# Designing an antibody Fv against a bacterial peroxiredoxin

The target is bacterial peroxiredoxin (alkyl hydroperoxide reductase subunit C): MQIAKQYGMIQQATSNTSTVRAVFIIDPRGIVRAINYYPLEVGRSTEEILRLVKALQTADRFEVGTPANWQPGEPVVVPPPSTYQQLIRRVENPPSNWNCIDWYLCFKDL

The starting Fv, with heavy (HC) and light (LC) chains each numbered sequentially: VH: DVKLQESGGGLVQPGGSLKLSCAASGFTFSSWEMSWVRQTPEKRLEWVAYINKDGSRTYYPDTVKGRFTISRDNAKNTLYLQMNSLKEDTAMYYCARQGLDEELLIYTMVWGAGTTVTVSS VL: DIQMTQSPSSLSASLGGKVTITCKASQDIYKELAWYQHKPGKGPRLLIHYANNLQPGIPSRFSGSGSGRDYSFSISNLEPEDIATYYCLQDFDGYTFGGGTKLEIK

This is the structural model for those sequences.
């Protein structure tokens, strides 16, 4: 299992209680970005860890969100409007290349 | 090797029509968005058409909307541009593959070498 | 339509030097701006995406910056292979290229 270039490490911790394991996803600045907890009887999915790293990298690189069950290559979520002016623009004249369900939920291809 | 080969350019009279093709190889064609971009004799670049992976969504600027139609045949790995009512459309036309590389998470763009369209009487 | 004003239209610089090209959008494009290199006989080459994301294989002497309506592109330590025309492209709403900047090395 290998972290992408932007995220240089995955740390595993074994609980002293022997009831859980944790996977920490830590970015290059040393900030914990996600923690997955697993009961000891449930194996970790390396594919899901990699998917989560890729979603975080995509969000950081392009300043977007990823929808539920997102896989790399699928549309991303445009962040909600941060100002009233942005809100009005989305309601009245959204960019032509966005697919908006409403002003608060717009998708685009990267 | 990713390759895009445009064809179908040539000399056409004003008001005429022409259909460009772009044969794609070396990649999974249906996994990528495609576009046509042109360079005018004045060396300006213009994006003239876009089509998404399955062909369900297209985009055209006002300068060509209603006259040009982009389409794709994913079974034949071919992109098309139907150009009608030609007027100030003399340019080198490039086929372009675009989108996010799923492995690298980097936006990529690959261009063909272009095919020339000349609108002249 | 979003208009892109690219400056300068041409420039000449010495080997090893640094040049800066700017693009100004007619409205906020939220960093959805790319920089392309175009040499005769070849298709354009994407150098920078999303204002400052350097493409793989592009030397770090190329850089981009900016936000809102104002964006810059720089090449340091100029080499002869950098002779080309450079274009910005906004892809926030539709697609609009800047007018281009022809770079010559003297």
């Amino acid at each position: 299992m290998q972290i992408a270039k932007q995220y240089g490490m995955i740390q595993q911790a074994t609980s002293n209680t022997s009831t859980v394991r944790a996977v920490f996803i830590i970015d290059p600045r040393g900030i914990v970005r996600a923690i997955n907890y697993y009961p000891l009887e449930v194996g970790r999915s390396t594919e899901e860890i990699l998917r989560l790293v890729k979603a975080l990298q995509t969000a950081d690189r392009f300043e977007v969100g990823t929808p539920a069950n997102w896989q790399p290559g699928e549309p991303v979520v445009v962040p909600p409007p941060s100002t009233y002016q942005q809100l009005i623009r989305r309601v009245e004249n959204p960019p032509s290349n966005w697919n908006c369900i409403d002003w608060y939920l717009c998708f685009k291809d990267l | 090797d990713v390759k895009l080969q445009e064809s179908g350019g040539g000399l056409v009279q004003p008001g005429g029509s022409l259909k460009l093709s772009c044969a794609a190889s070396g990649f999974t064609f249906s996994s990528w968005e495609m576009s046509w971009v042109r360079q005018t004799p004045e060396k300006r670049l213009e994006w003239v058409a876009y089509i998404n992976k399955d062909g369900s969504r297209t985009y055209y600027p006002d300068t060509v909307k209603g006259r040009f139609t982009i389409s794709r045949d994913n079974a034949k790995n071919t992109l098309y541009l139907q150009m009608n009512s030609l007027k100030e459309d003399t340019a080198m036309y490039y086929c372009a593959r675009q989108g996010l590389d799923e492995e690298l998470l980097i936006y990529t763009m690959v261009w063909g070498a272009g095919t020339t369209v000349t609108v002249s009487s | 339509d979003i208009q892109m004003t690219q400056s300068p239209s041409s420039l000449s610089a010495s080997l090893g030097g640094k040049v800066t090209i700017t693009c100004k959008a007619s409205q906020d494009i939220y960093k959805e701006l790319a920089w392309y290199q175009h040499k005769p006989g070849k298709g354009p080459r994407l150098l920078i995406h999303y204002a400052n994301n350097l493409q793989p294989g592009i030397p770090s002497r190329f850089s981009g910056s900016g936000s809102g309506r104002d964006y810059s592109f720089s090449i340091s330590n100029l080499e002869p292979e950098d002779i080309a025309t450079y274009y910005c492209l906004q892809d926030f709403d539709g697609y609009t290229f800047g007018g281009g900047t022809k770079l010559e090395i003297k």

Every structure and binding outcome here is a computational prediction, not a measurement.

## HC CDR3 and LC CDR1

How do HC Leu100Tyr and HC Glu102Gln together affect affinity?

They have no discernible predicted effect. HC Tyr100 keeps leucine's contacts with target Phe62 and Leu110 and adds a hydrogen bond to Thr58. HC Gln102 stays against target Pro72 but loses the Gly73 contact and a backbone hydrogen bond to Lys54, so gains and losses may cancel.

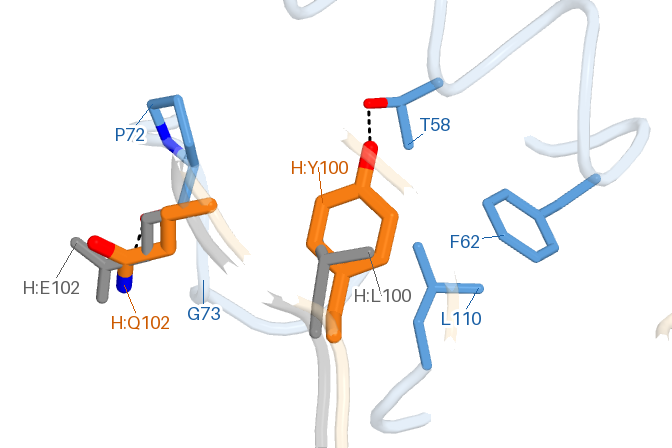
HC Leu100Tyr and Glu102Gln, with old side chains in gray, new ones in orange, and target Thr58, Phe62, Pro72, Gly73 and Leu110 in blue. Here and below, any dashes link polar atoms that lie close in one sampled model; only those that persist from model to model count as bonds in the text.

What is the verdict on LC Tyr30Phe?

Neutral; predicted binding is flat. Both rings rest against target Gln86, which suggests that the tyrosine hydroxyl contributes little.

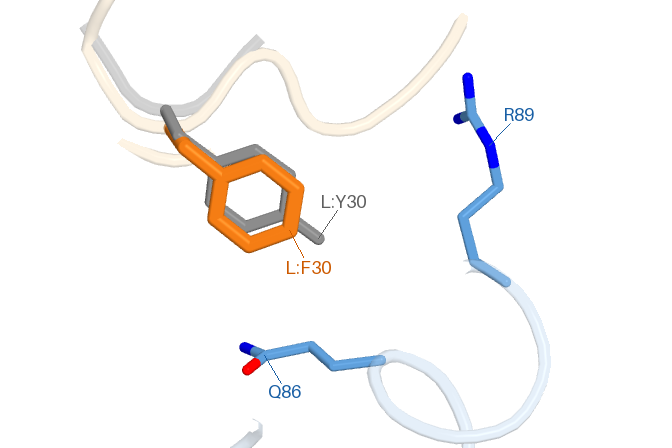
LC Tyr30Phe beside target Gln86 and Arg89.

If the binder carries HC Glu102Asp and HC Tyr107Phe, does it bind more strongly?

No, modelled binding stays about the same. The shorter HC Asp102 loses target Gly73 but retains Pro72 and the backbone hydrogen bond to Lys54. HC Phe107 covers target Leu110 as tyrosine does, so this hydroxyl also looks dispensable.

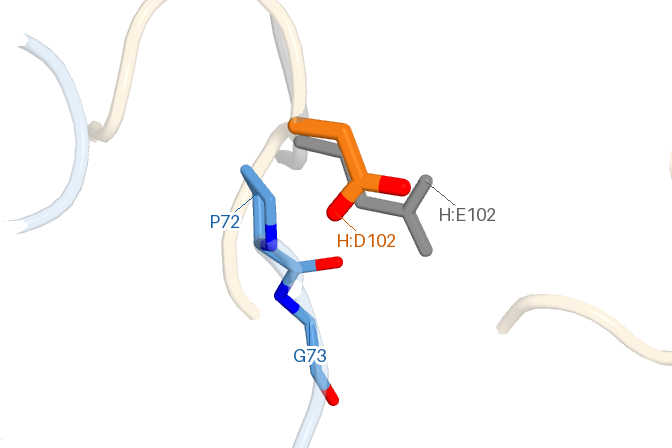
HC Glu102Asp near target Pro72 and Gly73.

What happens to binding with HC Glu102Phe?

It is predicted to stay put. The ring adds target Trp70 and Leu110 to glutamate's contacts, while the backbones of HC Leu100 and HC Glu103 gain hydrogen bonds to target Leu110 and Lys54, respectively. The contacts do not explain why this brings no benefit.

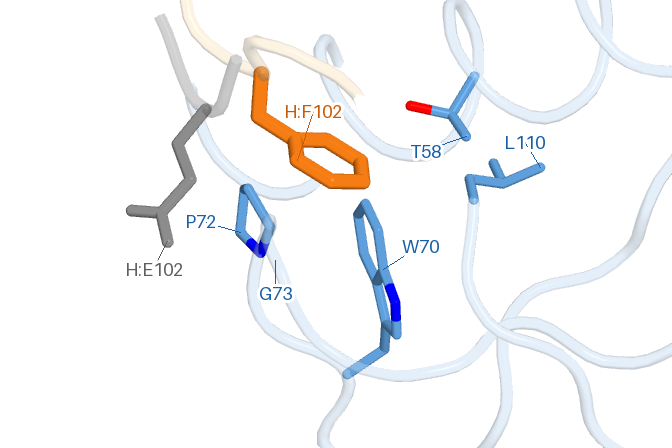
HC Glu102Phe among target Thr58, Trp70, Pro72, Gly73 and Leu110.

## Around target Asp109 and Leu110

Is a mutant with HC Glu33Tyr and HC Arg57Tyr preferred over the working design, which is still the starting Fv?

No, the working design is predicted to bind far better. There, HC Arg57 forms a salt bridge with target Asp109 and a hydrogen bond to the Asn97 backbone, while HC Glu33 sits against the like-charged Asp109. The mutant cannot be placed reliably on the target, so its contacts are unknown. Losing arginine's charge, crowding by two rings, or both could be responsible.

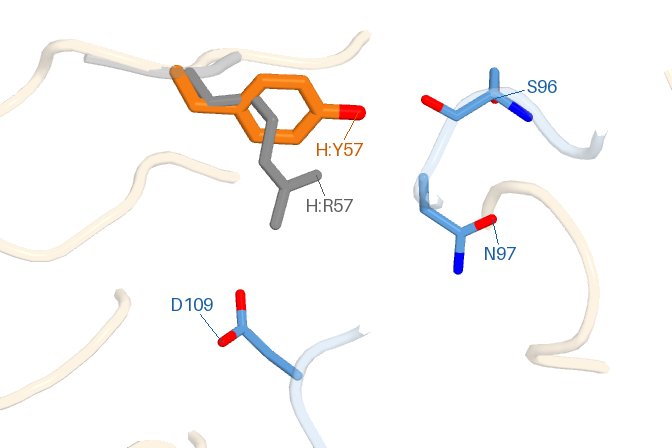
HC Arg57Tyr, laid onto the working design's pose, with target Ser96, Asn97 and Asp109.

What effect does HC Tyr107Leu have on affinity?

Predicted affinity decreases. Leucine keeps the contact with target Leu110 and adds Phe62, and LC His49 now meets target Arg61, but LC Tyr50 loses its hydrogen bond to the target Phe62 backbone. Since phenylalanine is tolerated here, a flat ring may support this patch better than a branched side chain.

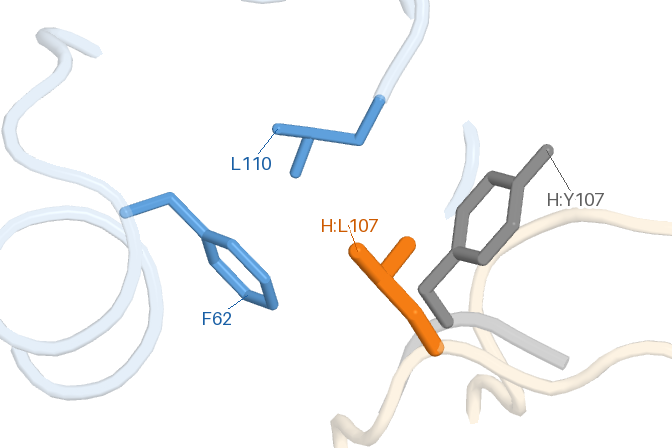
HC Tyr107Leu with target Phe62 and Leu110.

## The target surface from Gln86 to Trp98

How does LC Tyr30Trp rate for binding?

It is neutral in the prediction. The larger ring leans on target Gln86 just as tyrosine and phenylalanine do, so extra aromatic surface seems to offer nothing here.

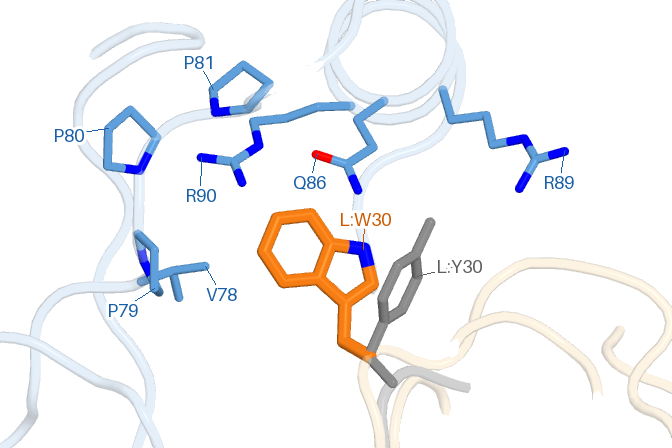
LC Tyr30Trp near target Val78 to Pro81, Gln86, Arg89 and Arg90.

With HC Tyr59His and LC Phe92Arg, does binding get stronger?

No, it is expected to weaken. HC His59 trades tyrosine's packing against target Ser96 for a hydrogen bond. LC Arg92 keeps target Trp98, loses Pro95 and brings a positive charge close to target Arg90. Repulsion is a plausible cause, though neither replacement is tested alone.

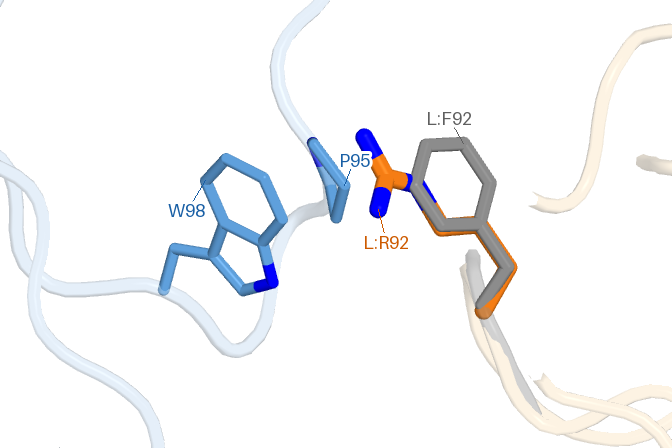
LC Phe92Arg beside target Pro95 and Trp98.

Suppose HC Glu33Gln and LC Tyr30Glu go in together: what happens to binding?

Predicted binding increases, and this mutant becomes the working design. HC Gln33 removes a negative charge beside target Asp109 and hydrogen-bonds to the Leu110 backbone. LC Glu30 keeps the contact with target Gln86 and adds a salt bridge to Arg90, while LC Asp28 gains a hydrogen bond to target Gln86. Both replacements improve the charge match, so either or both may account for the gain.

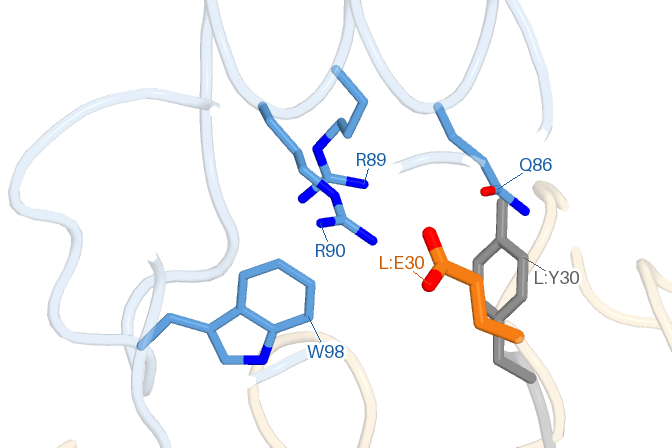
LC Tyr30Glu with target Gln86, Arg89, Arg90 and Trp98.

## LC CDR2 and target Arg61 and Phe62

Would a mutant with HC Gln33Trp and LC Asn53Trp be chosen over the working design?

No, the working design binds better in the model. HC Trp33 lies against target Asp109 but gives up the hydrogen bond to the Leu110 backbone. LC Trp53 keeps asparagine's bond to the target Arg61 backbone and adds packing there, while HC Leu105 loses target Pro72. The lost contacts may outweigh the added packing.

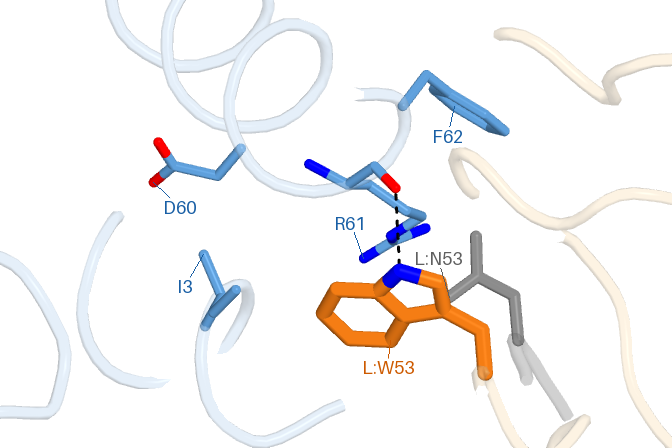
LC Asn53Trp near target Ile3, Asp60, Arg61 and Phe62.

How does LC Ala51Thr affect affinity?

Computed affinity increases, and the replacement joins the working design. Neither alanine nor threonine makes a lasting contact with the target, and HC Leu105 loses its backbone hydrogen bond to target Arg61. The contacts do not explain the gain; an effect on loop shape is one possibility.

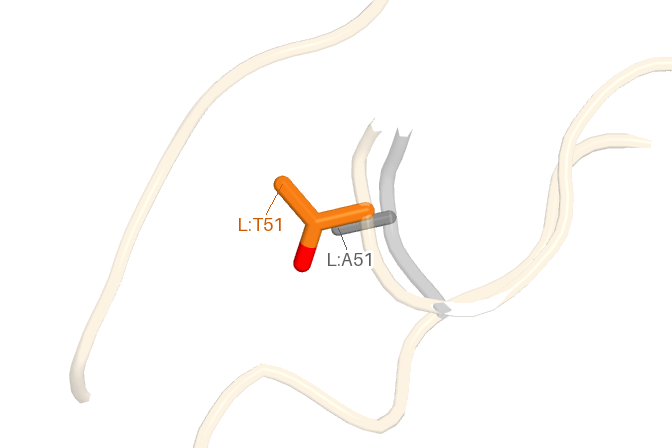
LC Ala51Thr, with no target residue close enough to be drawn.

What verdict does HC Ile106Thr earn?

Neutral; modelled binding is level. Isoleucine rests on target Arg61, whereas the smaller threonine only grazes Arg61 and Phe62. HC Arg57 loses its salt bridge to target Asp109, perhaps offset as HC Gln33 settles against that residue and HC Leu100 gains a backbone hydrogen bond with target Leu110.

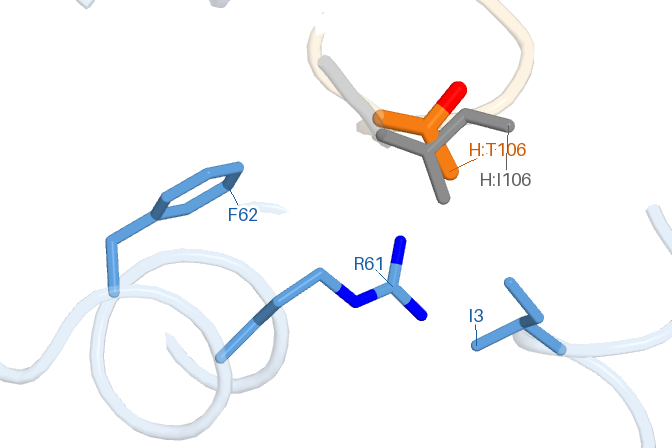
HC Ile106Thr with target Ile3, Arg61 and Phe62.

## The CDR1 and CDR3 loops of both chains

If the binder carries LC Glu32Trp and LC Phe92Gln, does it hold the target more tightly?

No, predicted binding is about the same. LC Trp32 exchanges a salt bridge with target Lys108 for packing against Phe62, Val64, Lys108 and Leu110. LC Gln92 keeps target Pro95 and swaps packing on Arg89 and Trp98 for a backbone hydrogen bond to Trp98. The backbones of HC Leu105 and LC Asp91 also gain bonds to target Arg61 and Lys108, respectively. The exchanges appear to balance.

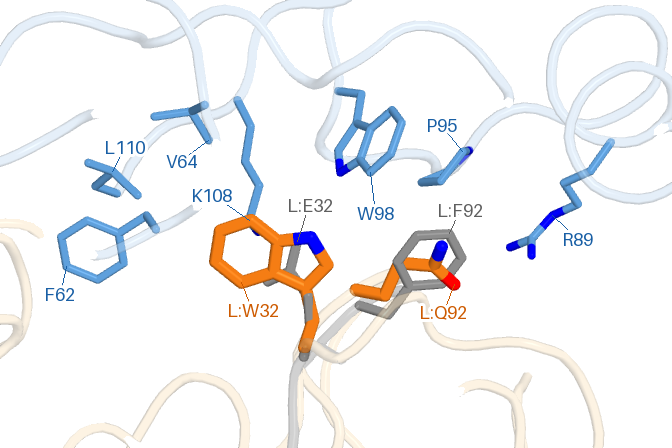
LC Glu32Trp and Phe92Gln among target Phe62, Val64, Arg89, Pro95, Trp98, Lys108 and Leu110.

What becomes of binding with HC Glu102Pro and LC Phe92Leu?

It is predicted to increase, and both replacements enter the working design. HC Pro102 stays on target Pro72 and regains the backbone hydrogen bond to Lys54. LC Leu92 keeps target Pro95 and Trp98 but leaves Arg89.

Elsewhere, HC Arg57 and HC Leu100 gain hydrogen bonds to the target backbone at Ser96 and Leu110, respectively, HC Gln33 meets target Asp109, and HC Ile106 leaves target Arg61. Proline may steady the loop, but its share cannot be separated from leucine's.

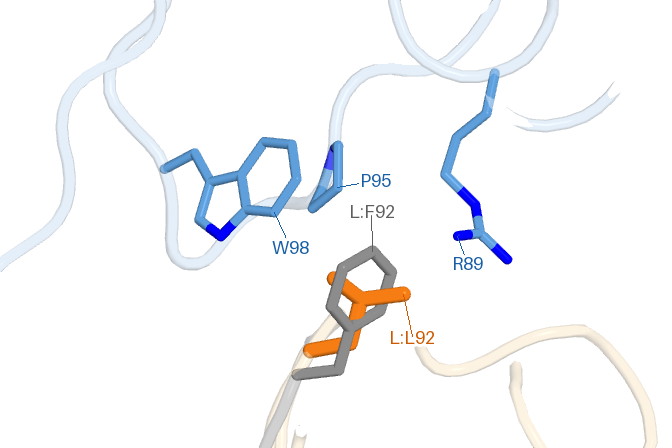
LC Phe92Leu beside target Arg89, Pro95 and Trp98.

Is a mutant with HC Leu105Gln and LC Leu92Trp preferable to the working design?

No, the working design has the better predicted binding. HC Gln105 keeps target Lys54 and Gln57, loses Pro72, and hydrogen-bonds to Thr58 and, through its backbone, Arg61. LC Trp92 covers the same target Pro95 and Trp98 as leucine. Nearby, LC Gln27 and LC Asp28 lose their hydrogen bonds to the target helix bearing Gln86 and Arg89, although LC Asp28 gains a salt bridge to Arg89. That disturbed network or the lost nonpolar packing could be the cost.

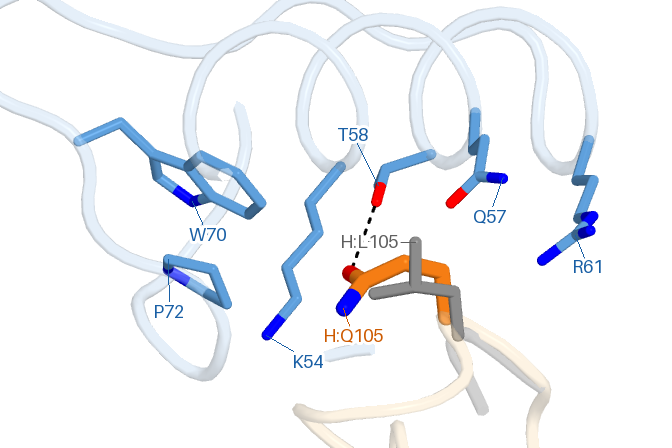
HC Leu105Gln among target Lys54, Gln57, Thr58, Arg61, Trp70 and Pro72.

What do HC Gln33Asn and LC Glu30Tyr do to affinity?

Modelled affinity decreases. The shorter HC Asn33 scarcely reaches target Asp109 and Leu110, losing glutamine's hydrogen bond. LC Tyr30 lies against target Gln86 and Trp98 but forfeits salt bridges to Arg89 and Arg90.

HC Arg57 and HC Leu100 also lose their bonds to the target backbone, and HC Pro102 leaves target Pro72. New contacts from HC Leu100 to target Trp70 and from LC Asp93 to target Arg89 apparently do not compensate.

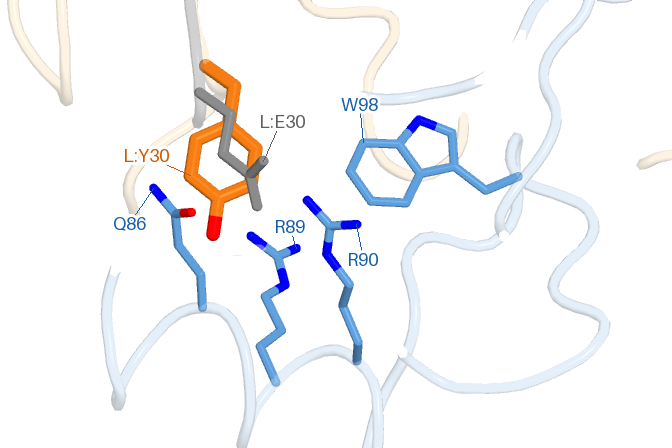
LC Glu30Tyr with target Gln86, Arg89, Arg90 and Trp98.

What is the verdict on HC Leu100Tyr with HC Glu103Asp?

Neutral; computed binding is flat, and the working design stands. HC Tyr100 keeps leucine's contacts, hydrogen-bonds to target Thr58 and reaches Pro72 and Gly73, but the shorter HC Asp103 loses the salt bridge to target Lys54. HC Arg57 gains packing on target Asn97, while HC Gln33 leaves target Asp109 and the backbones of HC Pro102 and LC Asp91 lose hydrogen bonds. These changes may offset one another.

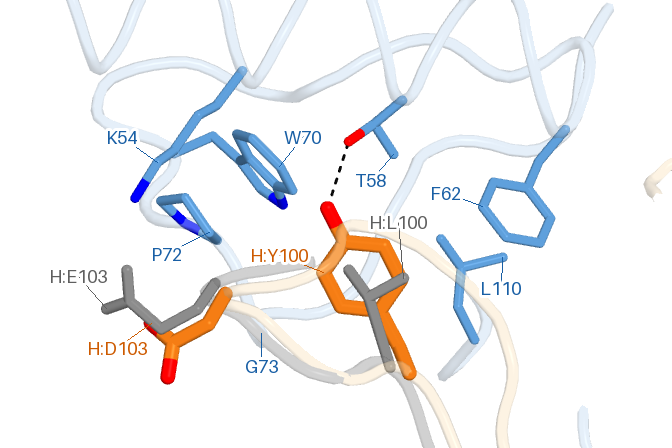
HC Leu100Tyr and Glu103Asp near target Lys54, Thr58, Phe62, Pro72, Gly73 and Leu110.

## The whole interface

Which design comes out best?

It carries HC Glu33Gln, HC Glu102Pro, LC Tyr30Glu, LC Ala51Thr and LC Phe92Leu. Its interface is confidently modelled, and it is predicted to bind far better than the starting Fv.

Its sequence: VH: DVKLQESGGGLVQPGGSLKLSCAASGFTFSSWQMSWVRQTPEKRLEWVAYINKDGSRTYYPDTVKGRFTISRDNAKNTLYLQMNSLKEDTAMYYCARQGLDPELLIYTMVWGAGTTVTVSS VL: DIQMTQSPSSLSASLGGKVTITCKASQDIEKELAWYQHKPGKGPRLLIHYTNNLQPGIPSRFSGSGSGRDYSFSISNLEPEDIATYYCLQDLDGYTFGGGTKLEIK

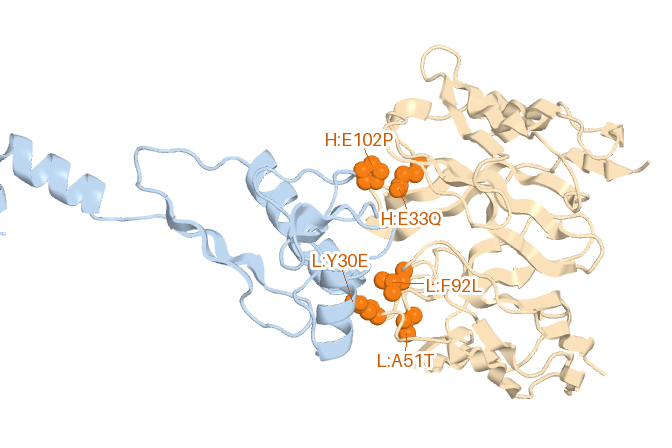
The final complex, with the target in pale blue, the binder in pale orange, and side chains that differ from the start as orange spheres.

What does this target want from a binder?

The predictions favor matched charges. LC Glu30 faces target Arg89 and Arg90, while neutral HC Gln33 and positive HC Arg57 meet target Asp109. The best design also pairs LC Lys31 with target Glu63, LC Glu32 with target Lys108, and HC Glu103 with target Lys54, though the latter two pairs can be traded for other contacts.

They also favor nonpolar cover for target Phe62 and Leu110, from HC Leu100 and an aromatic ring at HC 107. HC Pro102 and HC Leu105 lie against target Pro72, and a medium-sized LC Leu92 suffices for target Pro95 and Trp98. LC Thr51 helps without a steady contact, and is the only gain traced to a single replacement.

The predictions argue against leucine at HC 107. Less certainly, because these come from paired replacements, they disfavor aromatics or asparagine at HC 33, arginine or tryptophan at LC 92, glutamine at HC 105, and removing HC Arg57 or LC Glu30. Larger rings at LC 30, HC 100 and HC 102 bring no predicted gain in the mutants tried, even where they touch more of the target.